# Minibinder design review: a Chlorophyta pentapeptide repeat protein

The target is a pentapeptide repeat-containing protein from Chlorophyta.

Target sequence: MRLPPIDTDPNRCERAFVGNTIGQANAVSDRVLDLRKCDLAKTDMSTKTLSGALMVNTNAKDANMRETVMSKVYAPDANFSGVDFTNAVIDRATFDGSDMIGTNFTNAVITGVSFENVDLTNADFTDALVGKEDVKRLCENSTVVDETRMQVGCRN

Starting binder sequence: MKKVKTVKASDQEIIDLVKDKKVELVALGLDYVELEDEETGEIYRFEISKELFEELKKLLRERR

This is the structural model for those sequences.
Amino acid sequence: MRLPPIDTDPNRCERAFVGNTIGQANAVSDRVLDLRKCDLAKTDMSTKTLSGALMVNTNAKDANMRETVMSKVYAPDANFSGVDFTNAVIDRATFDGSDMIGTNFTNAVITGVSFENVDLTNADFTDALVGKEDVKRLCENSTVVDETRMQVGCRN
Amino acid sequence: MKKVKTVKASDQEIIDLVKDKKVELVALGLDYVELEDEETGEIYRFEISKELFEELKKLLRERR
Repeated sequence: MRLPPIDTDPNRCERAFVGNTIGQANAVSDRVLDLRKCDLAKTDMSTKTLSGALMVNTNAKDANMRETVMSKVYAPDANFSGVDFTNAVIDRATFDGSDMIGTNFTNAVITGVSFENVDLTNADFTDALVGKEDVKRLCENSTVVDETRMQVGCRN
Repeated sequence: MKKVKTVKASDQEIIDLVKDKKVELVALGLDYVELEDEETGEIYRFEISKELFEELKKLLRERR
């Protein structure tokens, strides 16, 4: 699928910090939340609603994304290493090709998510709620090993 | 090939489905849940409230 040209709004990367209170304006907007190539490393985006965001090539390394809503986020080739997704709701998102080394999914809801070619080395899925098809896909990922396999629900 | 049917059900009916372990979790979002009937393989989508979302999260974790 072809993506639109990157949004020319000079403040587009700051939209990541529009909270649920300000998000009412975003809810009535025709514009998708376009965070492509933004540098959001080590920022605090906790509790934000990022549903439908474009995050292609986004750098979110070590960001605080606790309790975020990430429904239908399109984030191939992004850097999520070290991100804290504790208690996040991540449904129908795409992370193909992304770096998720050491990412914390504790208590997250992870259903309908694509992790194709994702590096999940040392990711933490403690108490994550993982959908039936998500378990299958995660257990086929060669970087999901040791304790992480048990956390995801792999049978072998 | 798997088809998802949107179905209306009361909160209690959905809770009972999850408690009886006759369904498998396919997807859960803030306003919907998709459950696969273990016997038939059919997937049903239910619209849910925020209150039911929180309850289903708890119930589904306890099943694991």

All structures and binding effects here are computed, not measured, and may be mistaken.

## L25→D + R64→I

Binder L25, in strand 2, rests against target L129 and G131 and shares a backbone hydrogen bond with target K132. The binder's terminal R64 hydrogen-bonds to the backbone of target V152. Replacing both is predicted to destabilize the complex greatly, and the mutant has no reliable placement. Burying aspartate's charge is a plausible cause, though the substitutions are not separated.

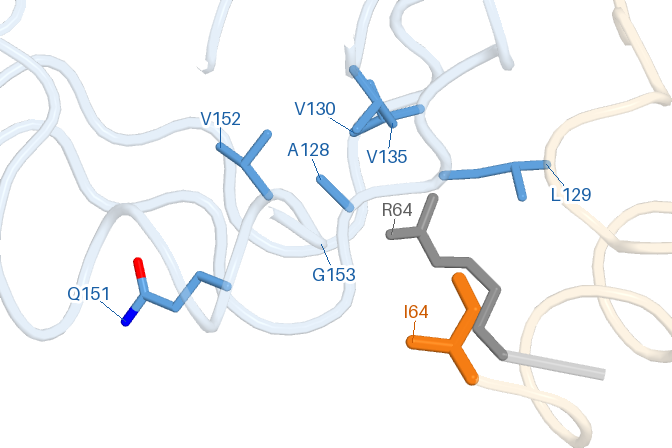
R64→I is overlaid on the earlier pose near target L129, V130 and V152, with the old side chain gray, the new one orange and target residues blue. Throughout, dashed lines are the polar contacts of just the one model drawn; the text follows the consensus of the predictions, so the two can differ.

## E34→Q

Binder E34, in strand 3, has no persistent contact with the target. Glutamine is predicted to be tolerated, without displacing the starting design as the running best. It finds no partner either, suggesting that the charge matters little here.

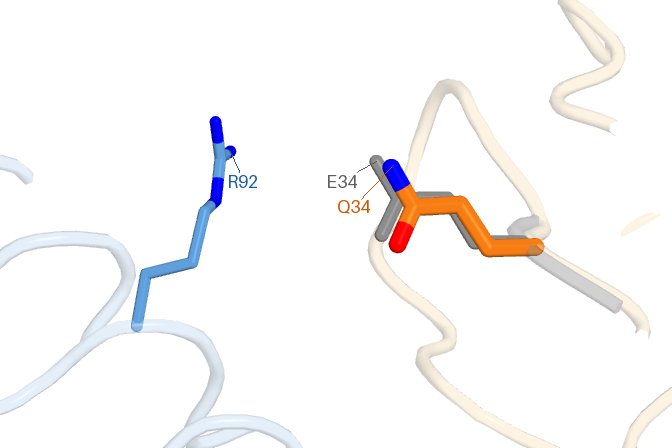
E34→Q is shown with target R92.

## E36→K

In strand 3, binder E36 forms a salt bridge with target K132 but also lies near the like-charged target E133. Reversing its charge leaves predicted binding about the same. K36 makes no lasting contact, and the backbone bond between binder L25 and target K132 disappears. Binder K57 gains a hydrogen bond to the backbone of target N107, which may offset these losses.

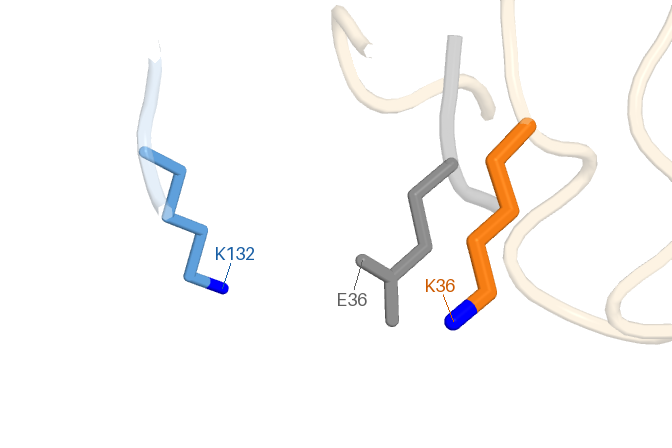
E36→K is shown with target K132.

## E34→Y

This mutant puts an aromatic ring in place of binder E34, which has no steady target partner. It is predicted to bind more weakly. Tyrosine gains no contact, and binder L25 loses its backbone bond to target K132. That same loss is tolerated with E36→K, so the contacts do not explain the result.

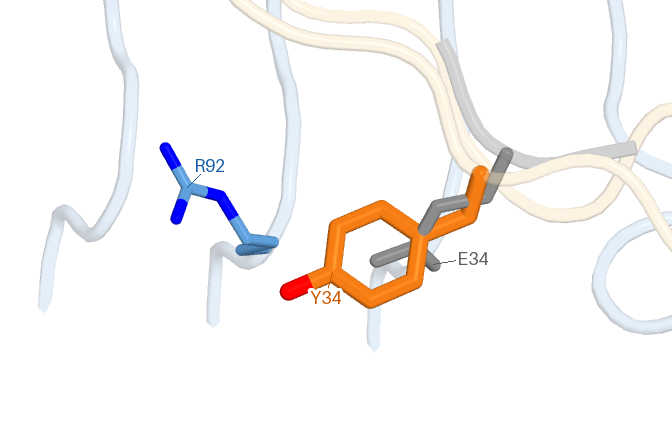
E34→Y is shown with target R92.

## E34→I

The same unengaged binder glutamate becomes isoleucine. Predicted binding is essentially unchanged. I34 also stays clear of the target, and its β-branched shape probably suits the strand.

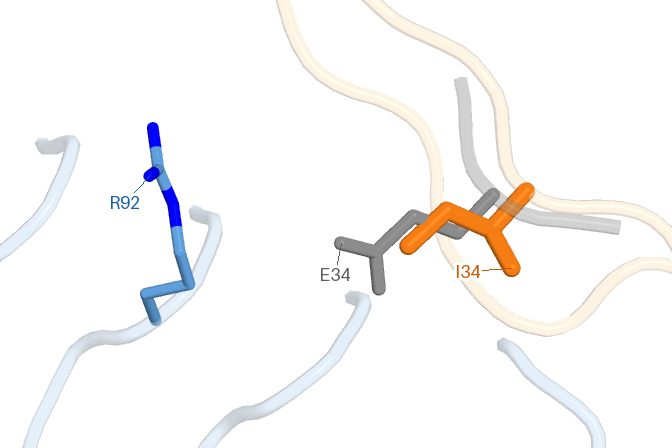
E34→I is shown with target R92.

## L25→V + E34→P

Valine shortens binder L25, which lies against target L129 and G131, while proline replaces the noncontacting binder E34. The pair is predicted to be severely damaging, and no dependable pose emerges. Valine may fall short of leucine's contacts, and proline, lacking a backbone NH, may disrupt the sheet. Either could be responsible.

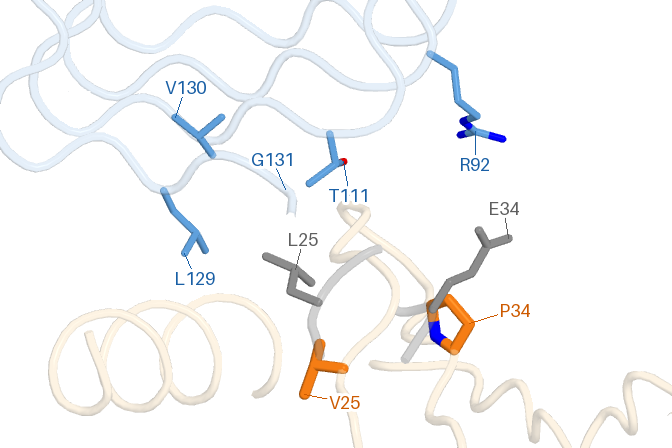
L25→V + E34→P is shown with target R92, T111, L129 and G131.

## A27→Y + L30→V

Binder A27, in strand 2, only grazes target T111, and binder L30, in the following loop, leans on target V69. The combination is predicted to be neutral and is not kept. Y27 reaches target R92 and T111, and V30 retains the V69 contact. Binder D31 gains a salt bridge to target R92, but binder Y32 loses its hydrogen bond to target D91, so gains and losses may cancel.

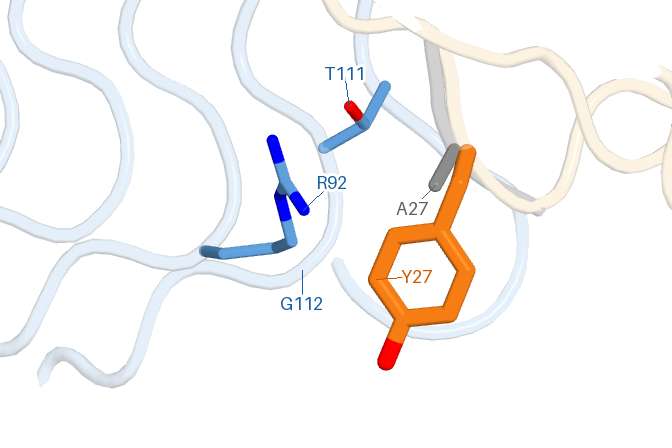
A27→Y is shown with target R92, T111 and G112.

## L30→P

Proline replaces binder L30, the loop residue touching target V69. The substitution is predicted to be tolerated, with no gain. P30 sits against target V89 instead, apparently exchanging one small hydrophobic contact for another.

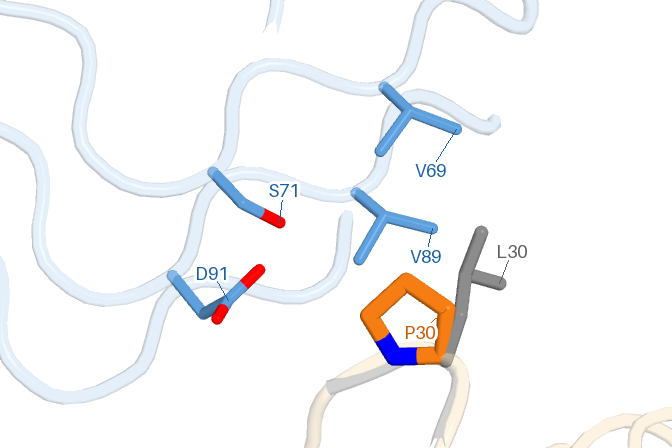
L30→P is shown with target V69 and V89.

## L25→I + E36→Q

This mutant reshapes binder L25, which contacts target L129 and G131, and neutralizes binder E36, the salt-bridge partner of target K132. It is predicted to destabilize the complex, and its position on the target is uncertain. Since lysine is tolerated at position 36, isoleucine is the likelier cause.

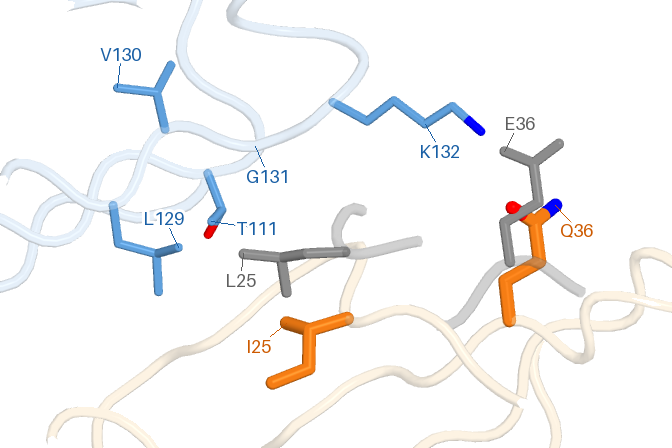
L25→I + E36→Q is shown with target L129, G131 and K132.

## R61→K

From helix 2, binder R61 lies against target N107 and hydrogen-bonds to the backbones of target N107 and D127. The lysine mutant is predicted to bind more tightly and becomes the running best. K61 keeps the D127 backbone bond, hydrogen-bonds to N107 and adds contact with target L129, while binder K57 takes up the N107 backbone. The slimmer side chain may let both lysines fit along these target loops.

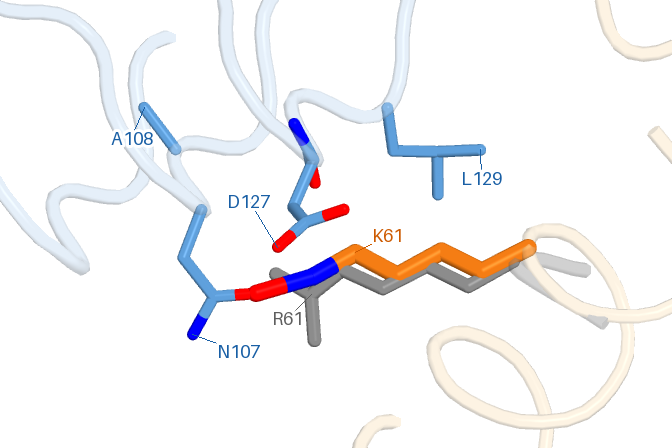
R61→K is shown with target N107, D127 and L129.

## Y32→H

Binder Y32, in strand 3, hydrogen-bonds to target D91 and R92 and rests against D91. Histidine is predicted to be damaging. Only the R92 bond survives, probably because the shorter ring cannot reach both partners.

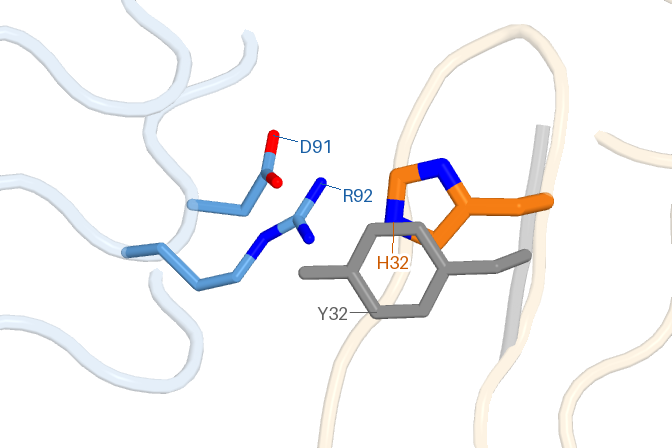
Y32→H is shown with target D91 and R92.

## L25→I

In the running best, binder L25 nestles against target T111, L129 and G131, with its backbone bonded to target K132. Isoleucine alone is predicted to bind far more weakly, and the complex cannot be modelled with confidence. The two side chains are isomers, so the problem appears to be shape: branching next to the backbone may obstruct the strand's close approach. That also fits the earlier valine and isoleucine mutants.

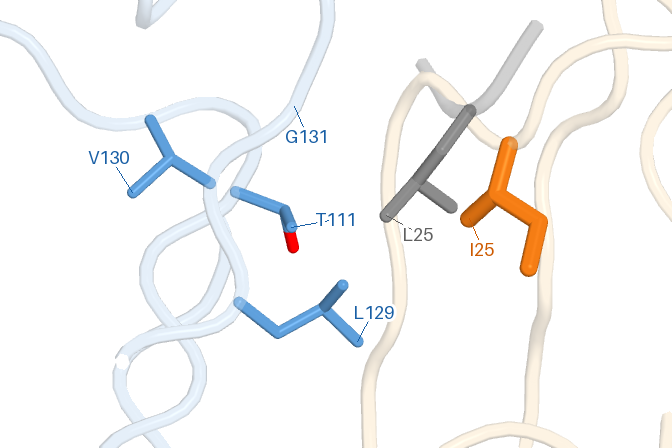
L25→I is overlaid on the earlier pose beside target T111, L129 and G131.

## F53→M

Binder F53, in helix 2, covers target V89 and V109. With methionine there, the complex is predicted to be less stable. M53 merely brushes V89, binder L30 loses target V69 and V89, and binder E34 loses a salt bridge to target R92 present in the running best. The broad, rigid ring probably fills this hydrophobic patch better than a flexible chain can.

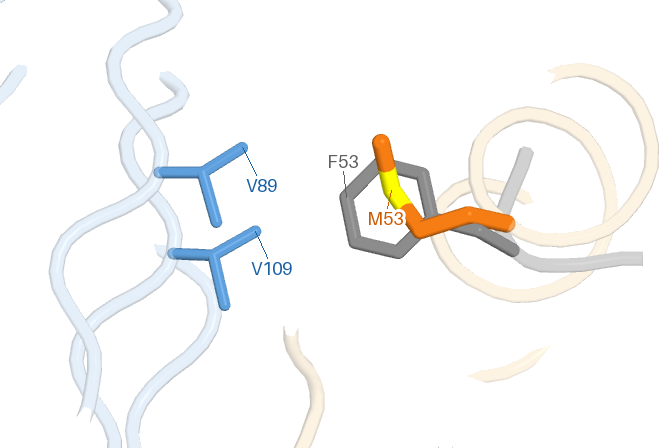
F53→M is shown with target V89 and V109.

## L28→M + R64→Q

Binder L28, in strand 2, contacts target V109 and hydrogen-bonds through its backbone to target T111. Binder R64 now only skims target L129, V130 and V152. Together the substitutions are predicted to be advantageous, and both join K61 in the running best.

M28 keeps leucine's contacts. Q64 hydrogen-bonds to the backbones of target A128 and V130 and lies against target L129, while binder K61 settles onto target D127. An amide can both donate and accept hydrogen bonds, which may suit this exposed backbone, but neither substitution can be credited separately.

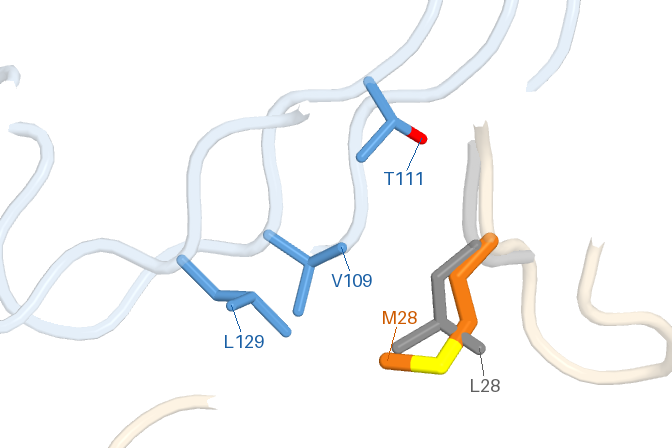
L28→M is shown with target V109, T111 and L129.

## G29→A

Binder G29, at the end of strand 2, makes glancing contact with target V89 and D91. Adding a methyl group is predicted to weaken binding. A29 gains only a faint touch on target S71, and binder Y32 no longer rests against D91. There may be too little room for a side chain, or the backbone may need glycine's flexibility.

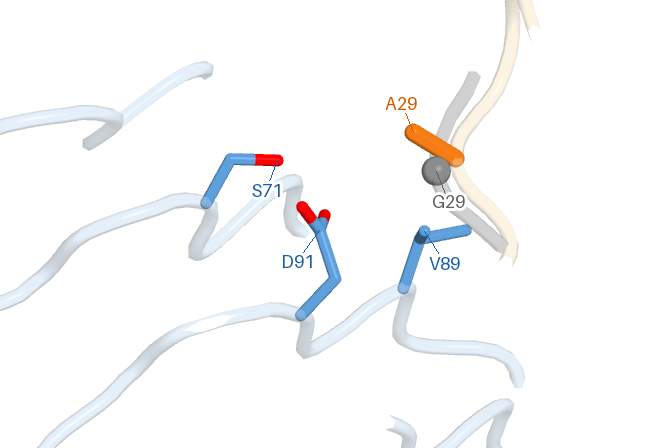
G29→A is shown with target S71, V89 and D91.

## K50→Q

Binder K50, in helix 2, has no consistent target contact. Glutamine makes no appreciable difference to predicted binding and is not carried forward. It too remains unengaged, suggesting that this position lies outside the working interface.

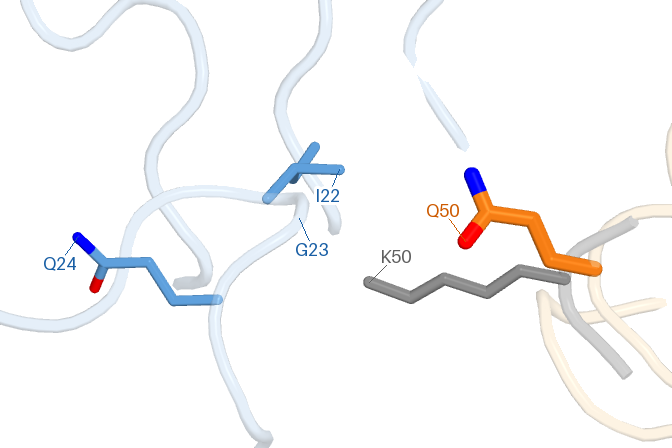
K50→Q is shown with target I22, G23 and Q24.

## L30→D + Q64→R

Binder L30 contacts target V69 and V89, while binder Q64 bonds to the backbones of target A128 and V130 and touches target L129. The double substitution is predicted to destabilize the complex. D30 keeps only V69, R64 keeps only the A128 bond, and binder K61 loses its packing against target D127. A charge beside the valines and a poorer fit at the terminus could each contribute.

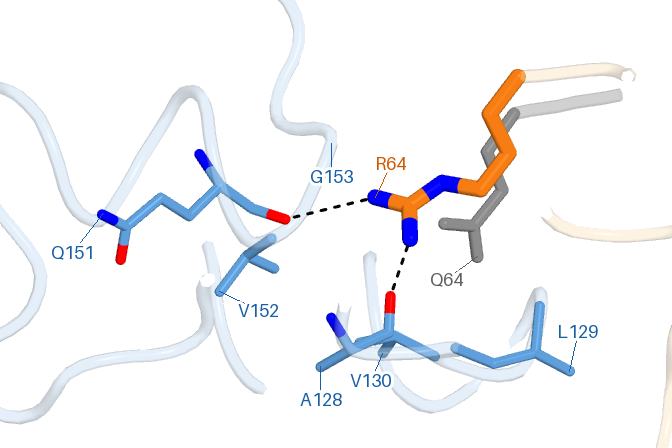
Q64→R is shown with target A128, L129 and V130.

## A27→L

Leucine extends binder A27, which scarcely reaches target T111. This substitution is predicted to stabilize the complex and enters the running best. L27 lies against target R92 and T111, and binder K57 gains contact with target L129, although binder L30 leaves target V69 and V89.

Leucine probably covers the nonpolar portions of the arginine and threonine. Tyrosine reaches the same pair without a net gain, but in an earlier design and alongside L30→V, so the comparison is imperfect.

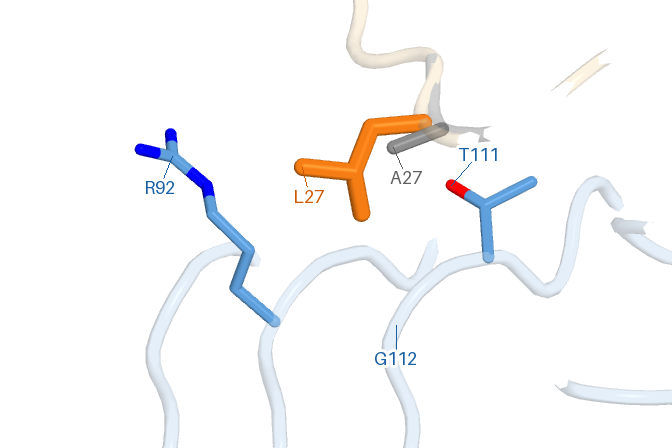
A27→L is shown with target R92, T111 and G112.

## V26→N + M28→T

In strand 2, binder V26 lightly touches target T111, G112, G131 and D134. Binder M28 contacts target V109 and makes a backbone bond to T111. The mutant is predicted to bind far more weakly, with no trustworthy pose from which to read contacts. Asparagine may unsettle the strand and threonine may be too short to cover V109, but their effects cannot be told apart.

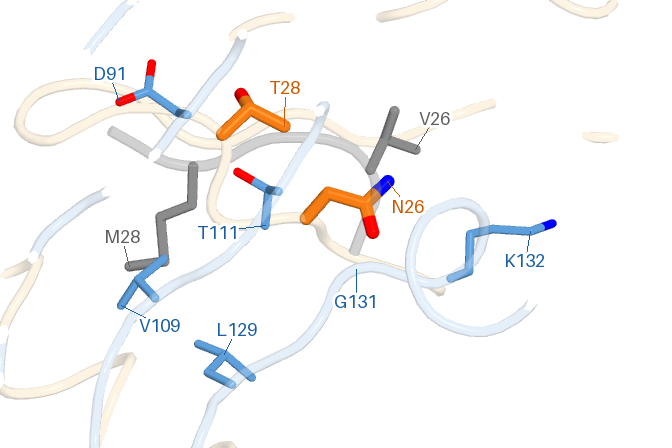
V26→N + M28→T is overlaid on the earlier pose near target V109, T111 and G131.

## The final design: A27→L + L28→M + R61→K + R64→Q

The best design overall has a confidently modelled interface and is predicted to bind far more tightly than the starting binder.

Final sequence: MKKVKTVKASDQEIIDLVKDKKVELVLMGLDYVELEDEETGEIYRFEISKELFEELKKLLKERQ

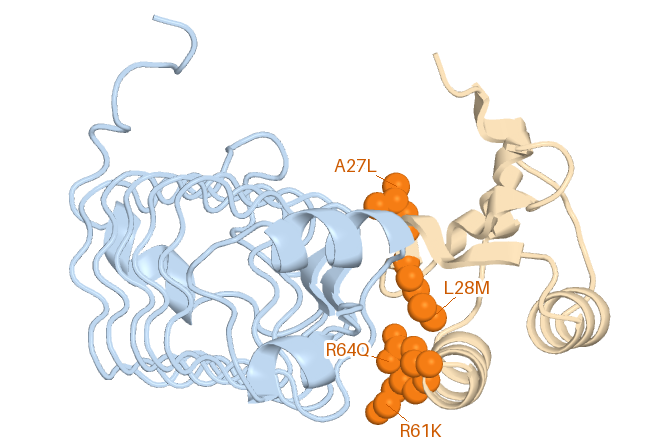
The final complex is shown with the target pale blue, the binder pale orange and the side chains that differ from the start as orange spheres.

## What this target wants from a binder

The predictions favor a binder strand with hydrophobic side chains, held by backbone hydrogen bonds to target T111 and K132. Binder position 25 wants leucine against target T111, L129 and G131. Leucine at binder position 27 covers target R92 and T111, methionine or leucine at 28 meets target V109, and glycine is preferred to alanine at 29.

Around that strand, the models favor binder Y32 bridging target D91 and R92, and binder F53 over target V89 and V109. Binder K57, L60, K61 and Q64 gather around target L129, with the three polar side chains hydrogen-bonding to nearby target backbone. Lysine is preferred to arginine at 61, whereas the support for glutamine at 64 comes only from paired substitutions.

The predictions argue against β-branching at binder position 25, histidine at 32, methionine at 53 and tyrosine at 34. Double mutants also cast doubt on aspartate at 25 or 30, proline at 34, and small polar residues at 26 and 28. There appears to be more freedom at binder positions 36 and 50, in nonpolar choices at 30, and in glutamine or isoleucine at 34.